Mutating a minibinder against a Plantibacter DUF952 protein

The target was a DUF952 domain-containing protein from Plantibacter, possibly a single domain of it: MTKILHVAIVDDWEASRPFGEYEVSTRAVPFVDAGFVHATTADGLPEVLDRVYGSLQLPLLLIVLDAEELQAAGAEVTWEPAPRVLAPLPTAGPAVIAELPLERDATGAWQVPAALAGLTMG

The starting binder was a helical miniprotein of 94 residues: SEEVEREILKIFEFYGRTKNPGYRRIALIKMIRVLLKSPEITEETLERIRRRYKEEKGGKISSLSELKEFYRKAKRYLREYLEERREEEEEEER

Co-folded model of the target and the binder:
């Protein structure tokens, strides 16, 4: 029901698949250093893309997560007011709703994916 | 401890199959977390795992050298991480 979003570097997410767990907090900061995986909401996403990833040229992926499914799997989610996941993310299963490629516009700014609107409204 | 050794072998295999720096960084992150969760891992244990890697995956000498360097990097990072946390704890107690 409650959807939260994580911006991932594509290589980090894909490299994590064989292990089943993704252990990065934000922009390559290891989970062990931060203690949580950084997440956001649809309203907060534009600021995260601009502030954290605006200068990054690597391919990005938007991971759409079900907060209730994460908690059911033992991954605590806190709100301050932005969401934080206090465990590594699973790379598959019911908590991972979608993996949406992020694109830049003509000015080089990261765009919010159009497909996200359909997911957050459902 | 056999589950831990299997996980380390999987990390070694993953690291050895790629030259992609991002993928290698993910392998390092996973090794660090394993070492934090399993502080009893010894050099003898890692040497045993290196031999299994060679036997099971046909590891070449250059691949084995890369695994040794990977292990040294992970150990160095873990040592520095633990030292930094101790310094923070001592400062808080003052």
């Amino acid at each position: 029901m409650t959807k939260i979003l994580h911006v991932a570097i594509v290589d980090d997410w894909e490299a994590s698949r064989p292990f089943g767990e993704y252990e990065v907090s934000t922009r390559a900061v290891p989970f062990v250093d931060a203690g949580f995986v950084h997440a956001t909401t649809a309203d907060g996403l534009p600021e995260v893309l601009d502030r954290v990833y605006g200068s990054l040229q690597l391919p990005l992926l938007l991971i759409v997560l079900d907060a209730e499914e994460l908690q059911a799997a033992g991954a605590e989610v806190t709100w301050e007011p932005a969401p934080r996941v206090l465990a590594p993310l699973p790379t598959a299963g019911p908590a991972v709703i979608a993996e949406l490629p992020l694109e830049r516009d003509a000015t080089g700014a990261w765009q919010v994916p159009a497909a996200l609107a359909g997911l957050t409204m459902g | 401890s056999e589950e831990v050794e299997r996980e380390i072998l999987k990390i070694f295999e993953f690291y050895g199959r790629t030259k992609n720096p991002g993928y290698r960084r993910i392998a390092l992150i996973k090794m660090i977390r394993v070492l934090l969760k399993s502080p009893e891992i010894t050099e003898e244990t890692l040497e045993r795992i290196r031999r299994r890697y060679k036997e099971e995956k046909g590891g070449k000498i250059s691949s084995l050298s890369e695994l040794k360097e990977f292990y040294r990097k992970a150990k160095r990072y873990l040592r520095e991480y633990l030292e930094e946390r101790r310094e923070e704890e001592e400062e808080e107690e003052r």

The site on the target combined acidic residues (Asp11, Asp12, Glu21, Glu23, Asp33) with nonpolar ones (Ala15, Pro18, Phe19, Pro30, Val32), and the binder met it mainly through its first two helices. Nothing here was measured experimentally; all structures and binding effects were computational predictions. Each design carried mutations in the binder and was compared with the incumbent, the best design up to that point.

Design 1 combined Lys30Ile with Tyr77Phe. Lys30, in helix 2, lay against the target's Phe19, hydrogen-bonded to its Glu21 backbone and formed a salt bridge with its Glu23; Tyr77, in helix 4, had no stable contact. The pair was predicted to be harmful and gave no reliable binding pose. Isoleucine can supply neither of lysine's polar interactions, a plausible cause.

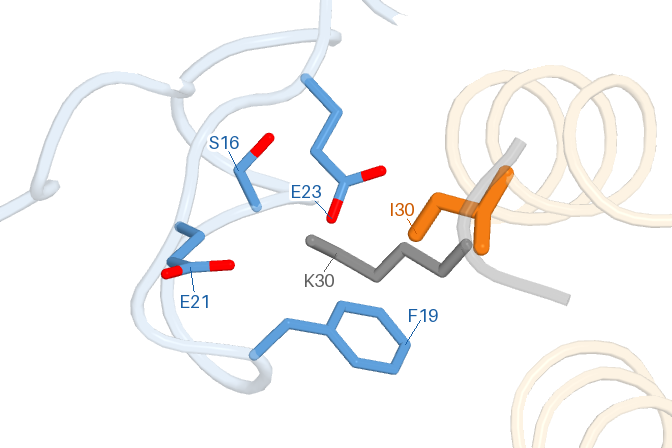
Lys30Ile near the target's Phe19, Glu21 and Glu23, with the old side chain gray, the new one orange and target residues blue. Dashes in these pictures mark polar contacts in a single prediction; only those that persist from model to model count as bonds in the text.

Design 2 introduced Glu7Lys and Tyr81Ile. Glu7, in helix 1, had no lasting contact, and Tyr81, in helix 4, grazed the target's Asp33. These mutations were predicted to be very helpful and entered the incumbent. Ile81 settled against the target's Val32 and Asp33, while Lys7 brushed its Glu21. The binder's Ile29, Ile32 and Tyr77 also gained contacts, with the target's Glu23, Val32 and Pro30 respectively. Closer nonpolar packing and a more suitable charge may both have contributed.

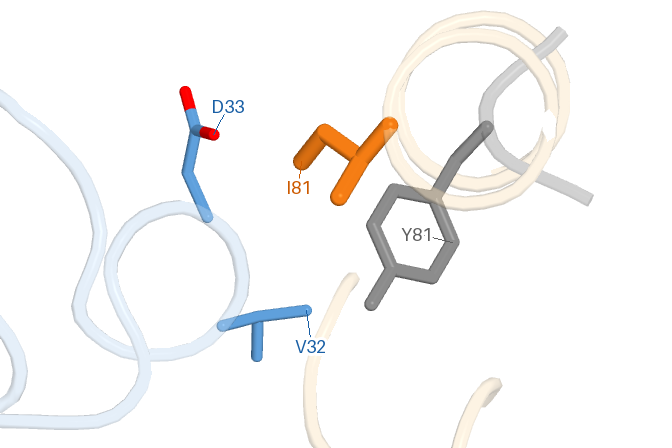
Tyr81Ile beside the target's Val32 and Asp33.

Next came Phe14Leu with Lys30Ala. Phe14, in helix 1, covered the target's Ala15 and Phe19, and Lys30 now touched its Ser16 as well as the earlier partners. The predicted effect was very harmful, with no dependable pose. Alanine lacks lysine's reach and charge, though the smaller side chain at position 14 could also have mattered.

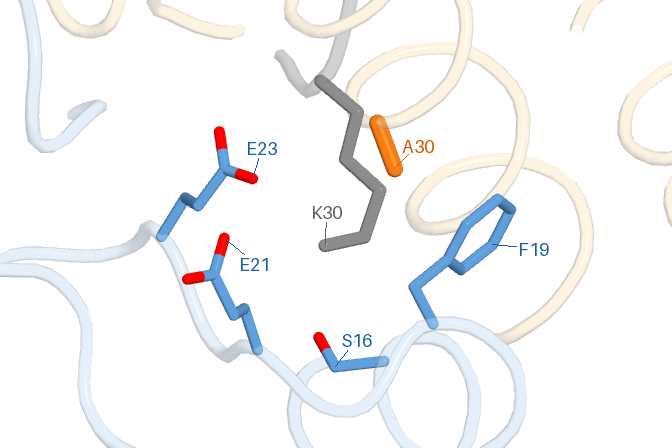
Lys30Ala overlaid on the incumbent's pose, near the target's Ser16, Phe19, Glu21 and Glu23.

Design 4 paired Lys30Arg, at that same position, with Arg85Asn in helix 4, where arginine hydrogen-bonded to the target backbone at Val32 and Asp33. It was predicted to be severely harmful. Arg30 kept the salt bridge to the target's Glu23 but lost its Ser16 and Glu21 contacts, and Asn85 only skimmed its Asp33. Losing hydrogen bonds to the target backbone at both positions probably loosened the interface.

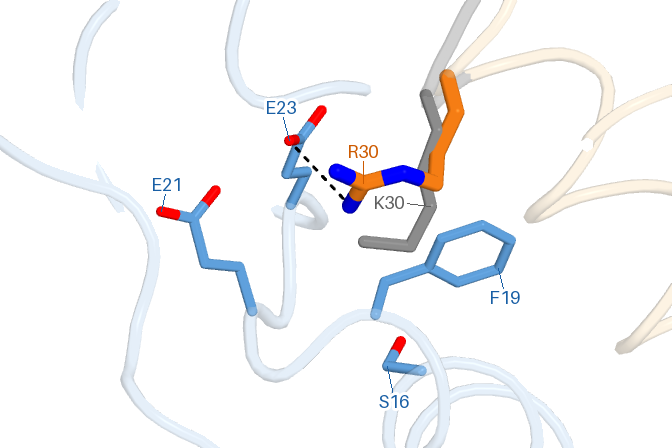
Lys30Arg among the target's Ser16, Phe19, Glu21 and Glu23.

Ile26Tyr and Leu36Ile followed, both in helix 2. Ile26 rested on the target's Asp12 and Ala15, and Leu36 on its Val32. The prediction was a strongly harmful change, and no trustworthy pose emerged. Tyrosine may have been too bulky for the space at position 26.

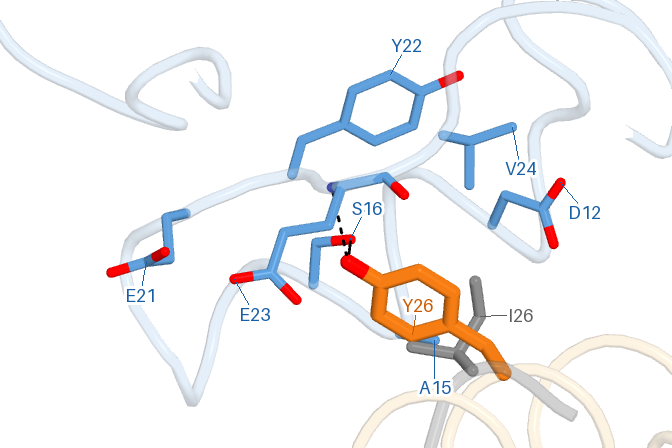
Ile26Tyr near the target's Asp12, Ala15 and Ser16.

Design 6 made Ile26Leu and Ile81Val, altering the isoleucines that met the target's Asp12 and Ala15 and its Val32 and Asp33, respectively. Although chemically conservative, the pair was predicted to be very harmful, leaving the pose uncertain. Leucine branches differently and valine is shorter, so these contacts may have depended on precise shape.

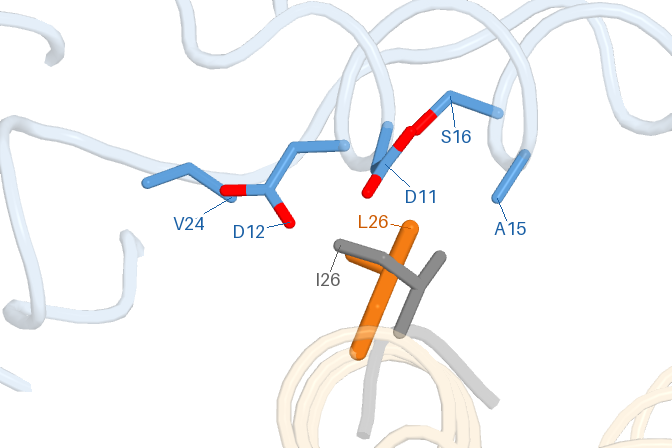
Ile26Leu near the target's Asp12, Ala15 and Ser16.

In design 7, Phe14Leu changed the contact with the target's Ala15 and Phe19, and Ile81Glu the one with its Val32 and Asp33. This too was predicted to be highly harmful, without a credible pose. Glutamate would put a negative charge beside a nonpolar residue and another acid, a likely mismatch.

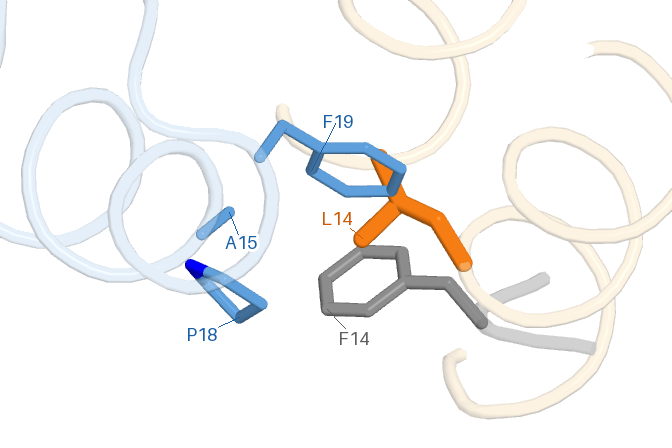
Phe14Leu overlaid on the incumbent's pose, near the target's Ala15, Pro18 and Phe19.

Design 8 brought Tyr77Glu and Glu84Arg to helix 4. Tyr77 leaned on the target's Pro30, while Glu84 sat close to the like charge of its Asp33. The pair was predicted to be helpful and was carried forward into a new incumbent. Arg84 formed a salt bridge with that aspartate, whereas Glu77 hardly reached the proline. Turning repulsion into attraction probably outweighed the losses, which included the binder's Arg25 salt bridge to the target's Asp12.

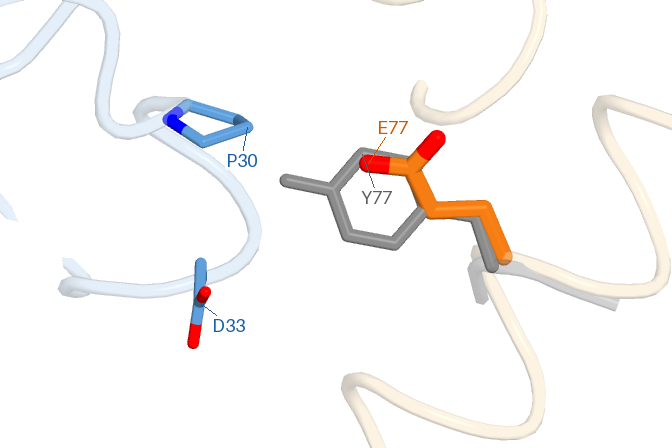
Tyr77Glu near the target's Pro30 and Asp33.

Design 9 contained Arg33Tyr and Leu78Tyr. The binder's Arg33, in helix 2, formed salt bridges with the target's Glu21 and Glu23 and touched its Pro88; Leu78, in helix 4, had no regular partner. The mutations were predicted to be harmless but no improvement, so the incumbent stayed. Tyr33 spread over the target's Glu23, Phe31, Val32 and Pro88, and Tyr78 reached its Val32. Added packing apparently compensated for the lost salt bridges.

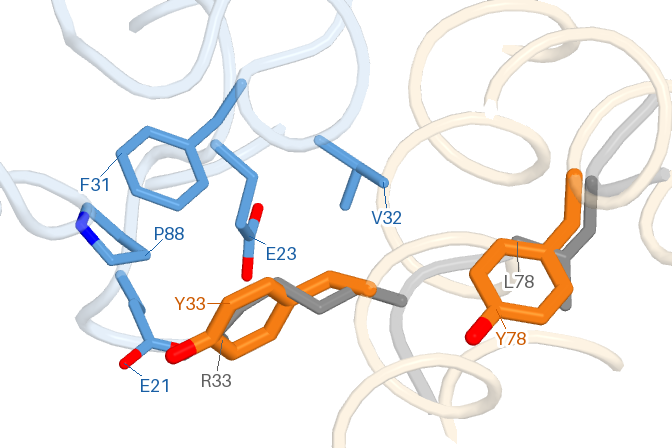
Arg33Tyr and Leu78Tyr with the target's Glu21, Glu23, Phe31, Val32 and Pro88.

Design 10 took Ile26Glu, over the target's Asp12 and Ala15, together with Arg33Gln, facing its Glu21 and Glu23. A very harmful effect was predicted, and the pose was unresolved. Glu26 would bring acid against acid, while glutamine offers neither arginine's charge nor tyrosine's broad surface.

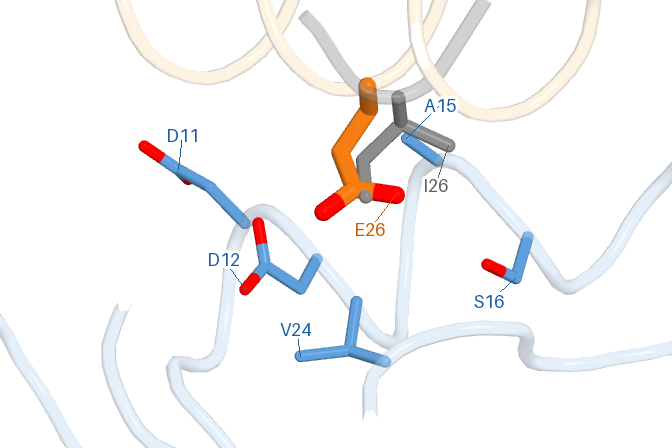
Ile26Glu near the target's Asp11, Asp12 and Ala15.

Design 11 joined Phe14Leu to Leu36Tyr. The old residues touched the target's Ala15 and Phe19, and its Val32, respectively. Here the prediction was harmless, about level with the incumbent, which was kept. Both replacements preserved those contacts. This suggested that Lys30Ala and Ile81Glu had been the larger problems in designs 3 and 7, although the background sequence differed.

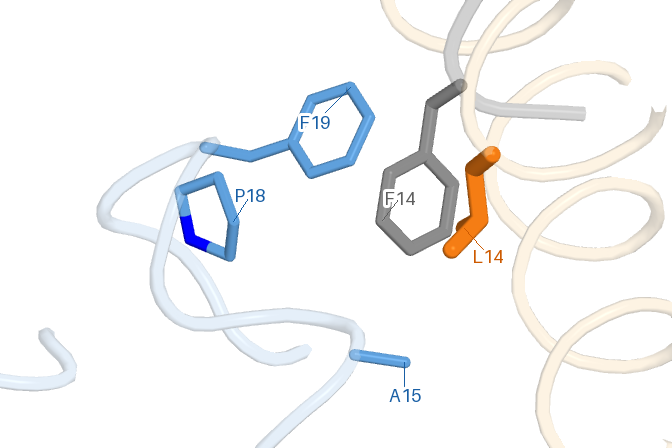
Phe14Leu against the target's Ala15, Pro18 and Phe19.

Arg50Tyr, in helix 3, and Ser62Lys, in a loop, made up design 12. Neither original residue had a persistent target contact. They were predicted to be harmless, with no gain to carry forward. The replacements also stayed off the target, which probably explained the lack of effect.

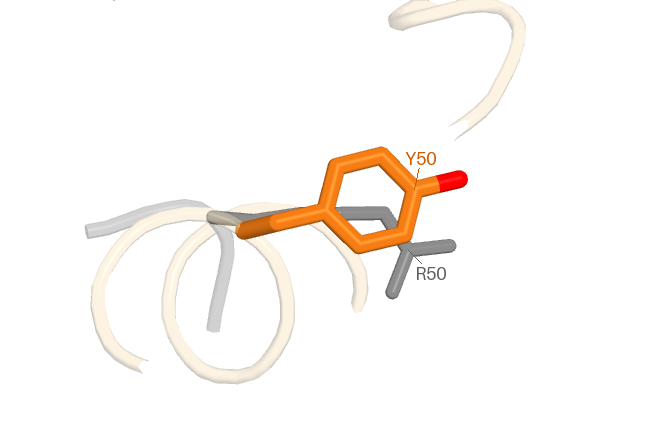
Arg50Tyr, with no target residue near enough to be drawn.

Design 13 combined Ile26Leu, at the contact with the target's Asp12 and Ala15, and Arg84His, at the salt bridge with its Asp33. The result was predicted to be very harmful. Leu26 kept the same partners, but histidine, usually uncharged, made only a hydrogen bond to the aspartate. Weaker attraction or altered packing could have been responsible.

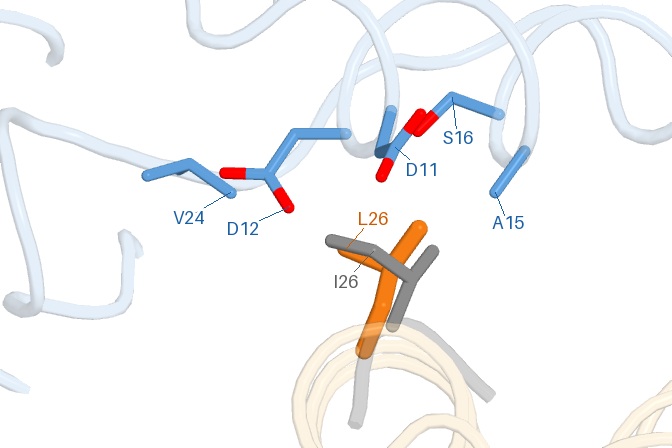
Ile26Leu beside the target's Asp12, Ala15 and Ser16.

Design 14 carried Phe14Val and Asn20Glu. Phe14 lay on the target's Ala15 and Phe19, and the loop residue Asn20 hydrogen-bonded to its Asp11. The pair was predicted to be strongly harmful. The binder shifted: Val14 moved onto the target's Asp11, Glu20 left it, and the binder's Lys10 lost the target's Pro18 and Phe19. A smaller nonpolar anchor and repulsion between acids may have displaced it.

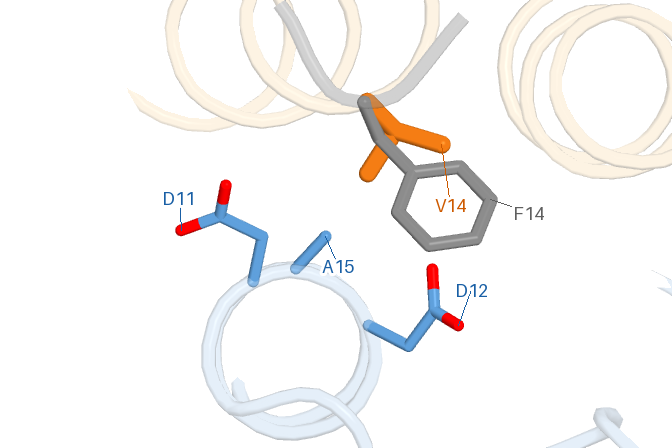
Phe14Val, with the old binder overlaid on the new pose, near the target's Asp11, Asp12 and Ala15.

Design 15 used Lys30Arg and Ile81Tyr. Lys30 spanned the target's Ser16, Phe19, Glu21 and Glu23, and Ile81 met its Val32 and Asp33. Predicted to be severely harmful, the combination yielded no reliable pose. Both replacements were bulkier and may have fitted poorly.

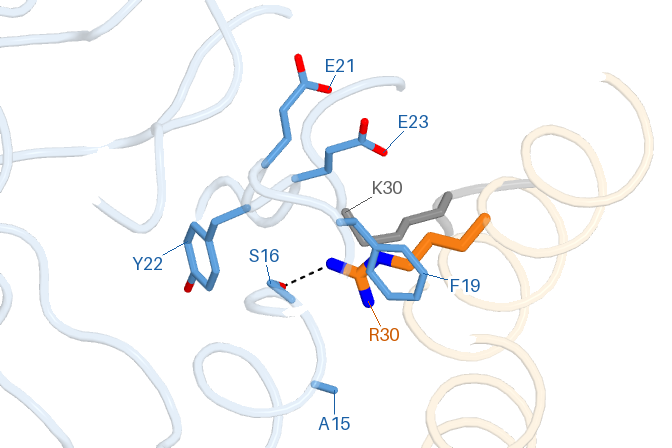
Lys30Arg near the target's Ser16, Phe19, Glu21 and Glu23.

In design 16, Phe14His and Lys30Arg changed two residues that shared the target's Phe19. The predicted outcome was very harmful. His14 nevertheless kept its packing and hydrogen-bonded to the target's Ala15 backbone, and Arg30 formed salt bridges with its Glu21 and Glu23. The contacts did not clearly explain the result, though arginine again missed the hydrogen bond to the target's Glu21 backbone.

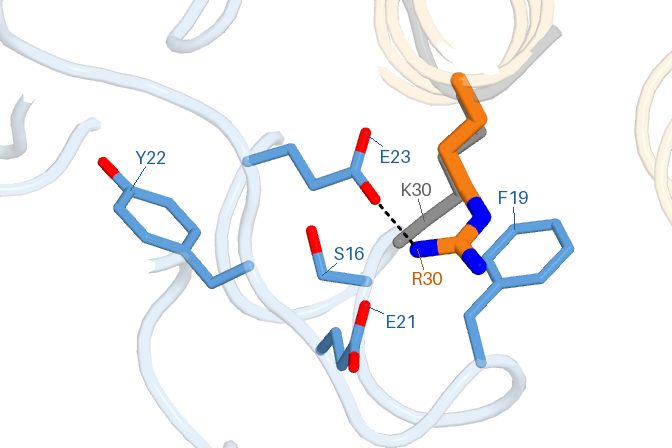
Lys30Arg alongside the target's Phe19, Glu21 and Glu23.

Design 17 introduced Tyr23Asn and Arg84Lys. The binder's Tyr23, in helix 2, covered the target's Asp11 and Ala15, while Arg84 paired with its Asp33. These were predicted to be harmful. Lys84 preserved the salt bridge, but Asn23 scarcely reached the tyrosine's partners, making lost packing the likelier cause.

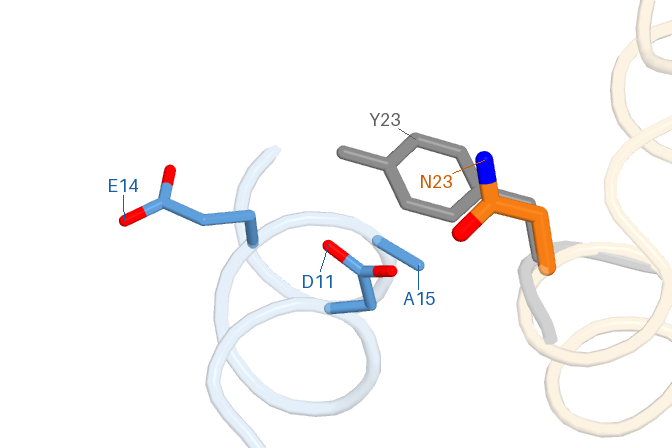
Tyr23Asn near the target's Asp11, Glu14 and Ala15.

Phe14Val and Ile81Tyr formed design 18, replacing residues that met the target's Ala15 and Phe19 and its Val32 and Asp33, respectively. Their predicted effect was highly harmful. Val14 retained only the target's Phe19, and Tyr81 only its Val32, suggesting a poorer fit at both ends of the interface.

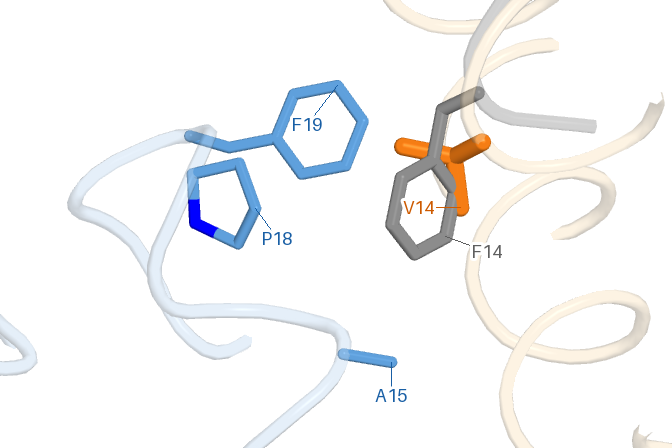
Phe14Val near the target's Ala15, Pro18 and Phe19.

Design 19 made Tyr23Glu, over the target's Asp11 and Ala15, and Arg84Asp, opposite its Asp33. It was predicted to be very harmful. The binder's Glu23 touched only the target's Ala15, and Asp84 had no stable contact. Both new acids were probably repelled by the target's aspartates.

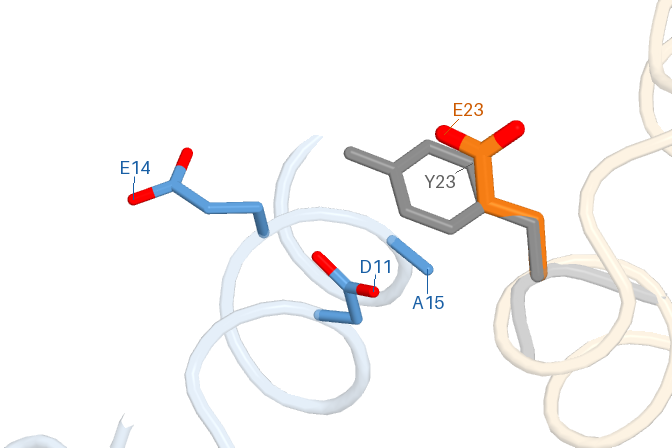
Tyr23Glu near the target's Asp11, Glu14 and Ala15.

The best design overall was design 8, carrying Glu7Lys, Tyr77Glu, Tyr81Ile and Glu84Arg. It was predicted to be far better than the start, with a confidently modelled interface: SEEVERKILKIFEFYGRTKNPGYRRIALIKMIRVLLKSPEITEETLERIRRRYKEEKGGKISSLSELKEFYRKAKRELREILERRREEEEEEER

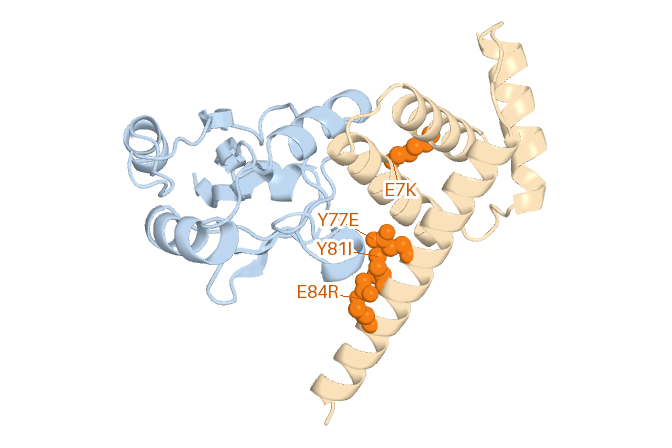
The final complex, with the target pale blue, the binder pale orange and the side chains that differed from the start as orange spheres.

Because mutations came in pairs, preferences at single positions remained inferences. The predictions favored nonpolar cover for the target's Ala15 and Phe19: phenylalanine or leucine at binder position 14, tyrosine at 23 and isoleucine at 26. At the target's Val32, they favored isoleucine at binder position 81 and accepted leucine or tyrosine at 36.

Around this packing, the predictions favored polar partners for the target's acids and exposed backbone. These were the binder's Lys30 at the target's Glu21 and Glu23, a positive residue at binder position 84 for the target's Asp33, and the hydrogen bonds from the binder's Lys10, Asn20 and Arg85. Binder position 33 worked with arginine, or with tyrosine alongside Tyr78. The changes to avoid, by these predictions, were acids at binder positions 20, 23, 26, 81 and 84, valine or histidine at 14, and the replacements tried for Ile26, Lys30 and Ile81, even the conservative ones.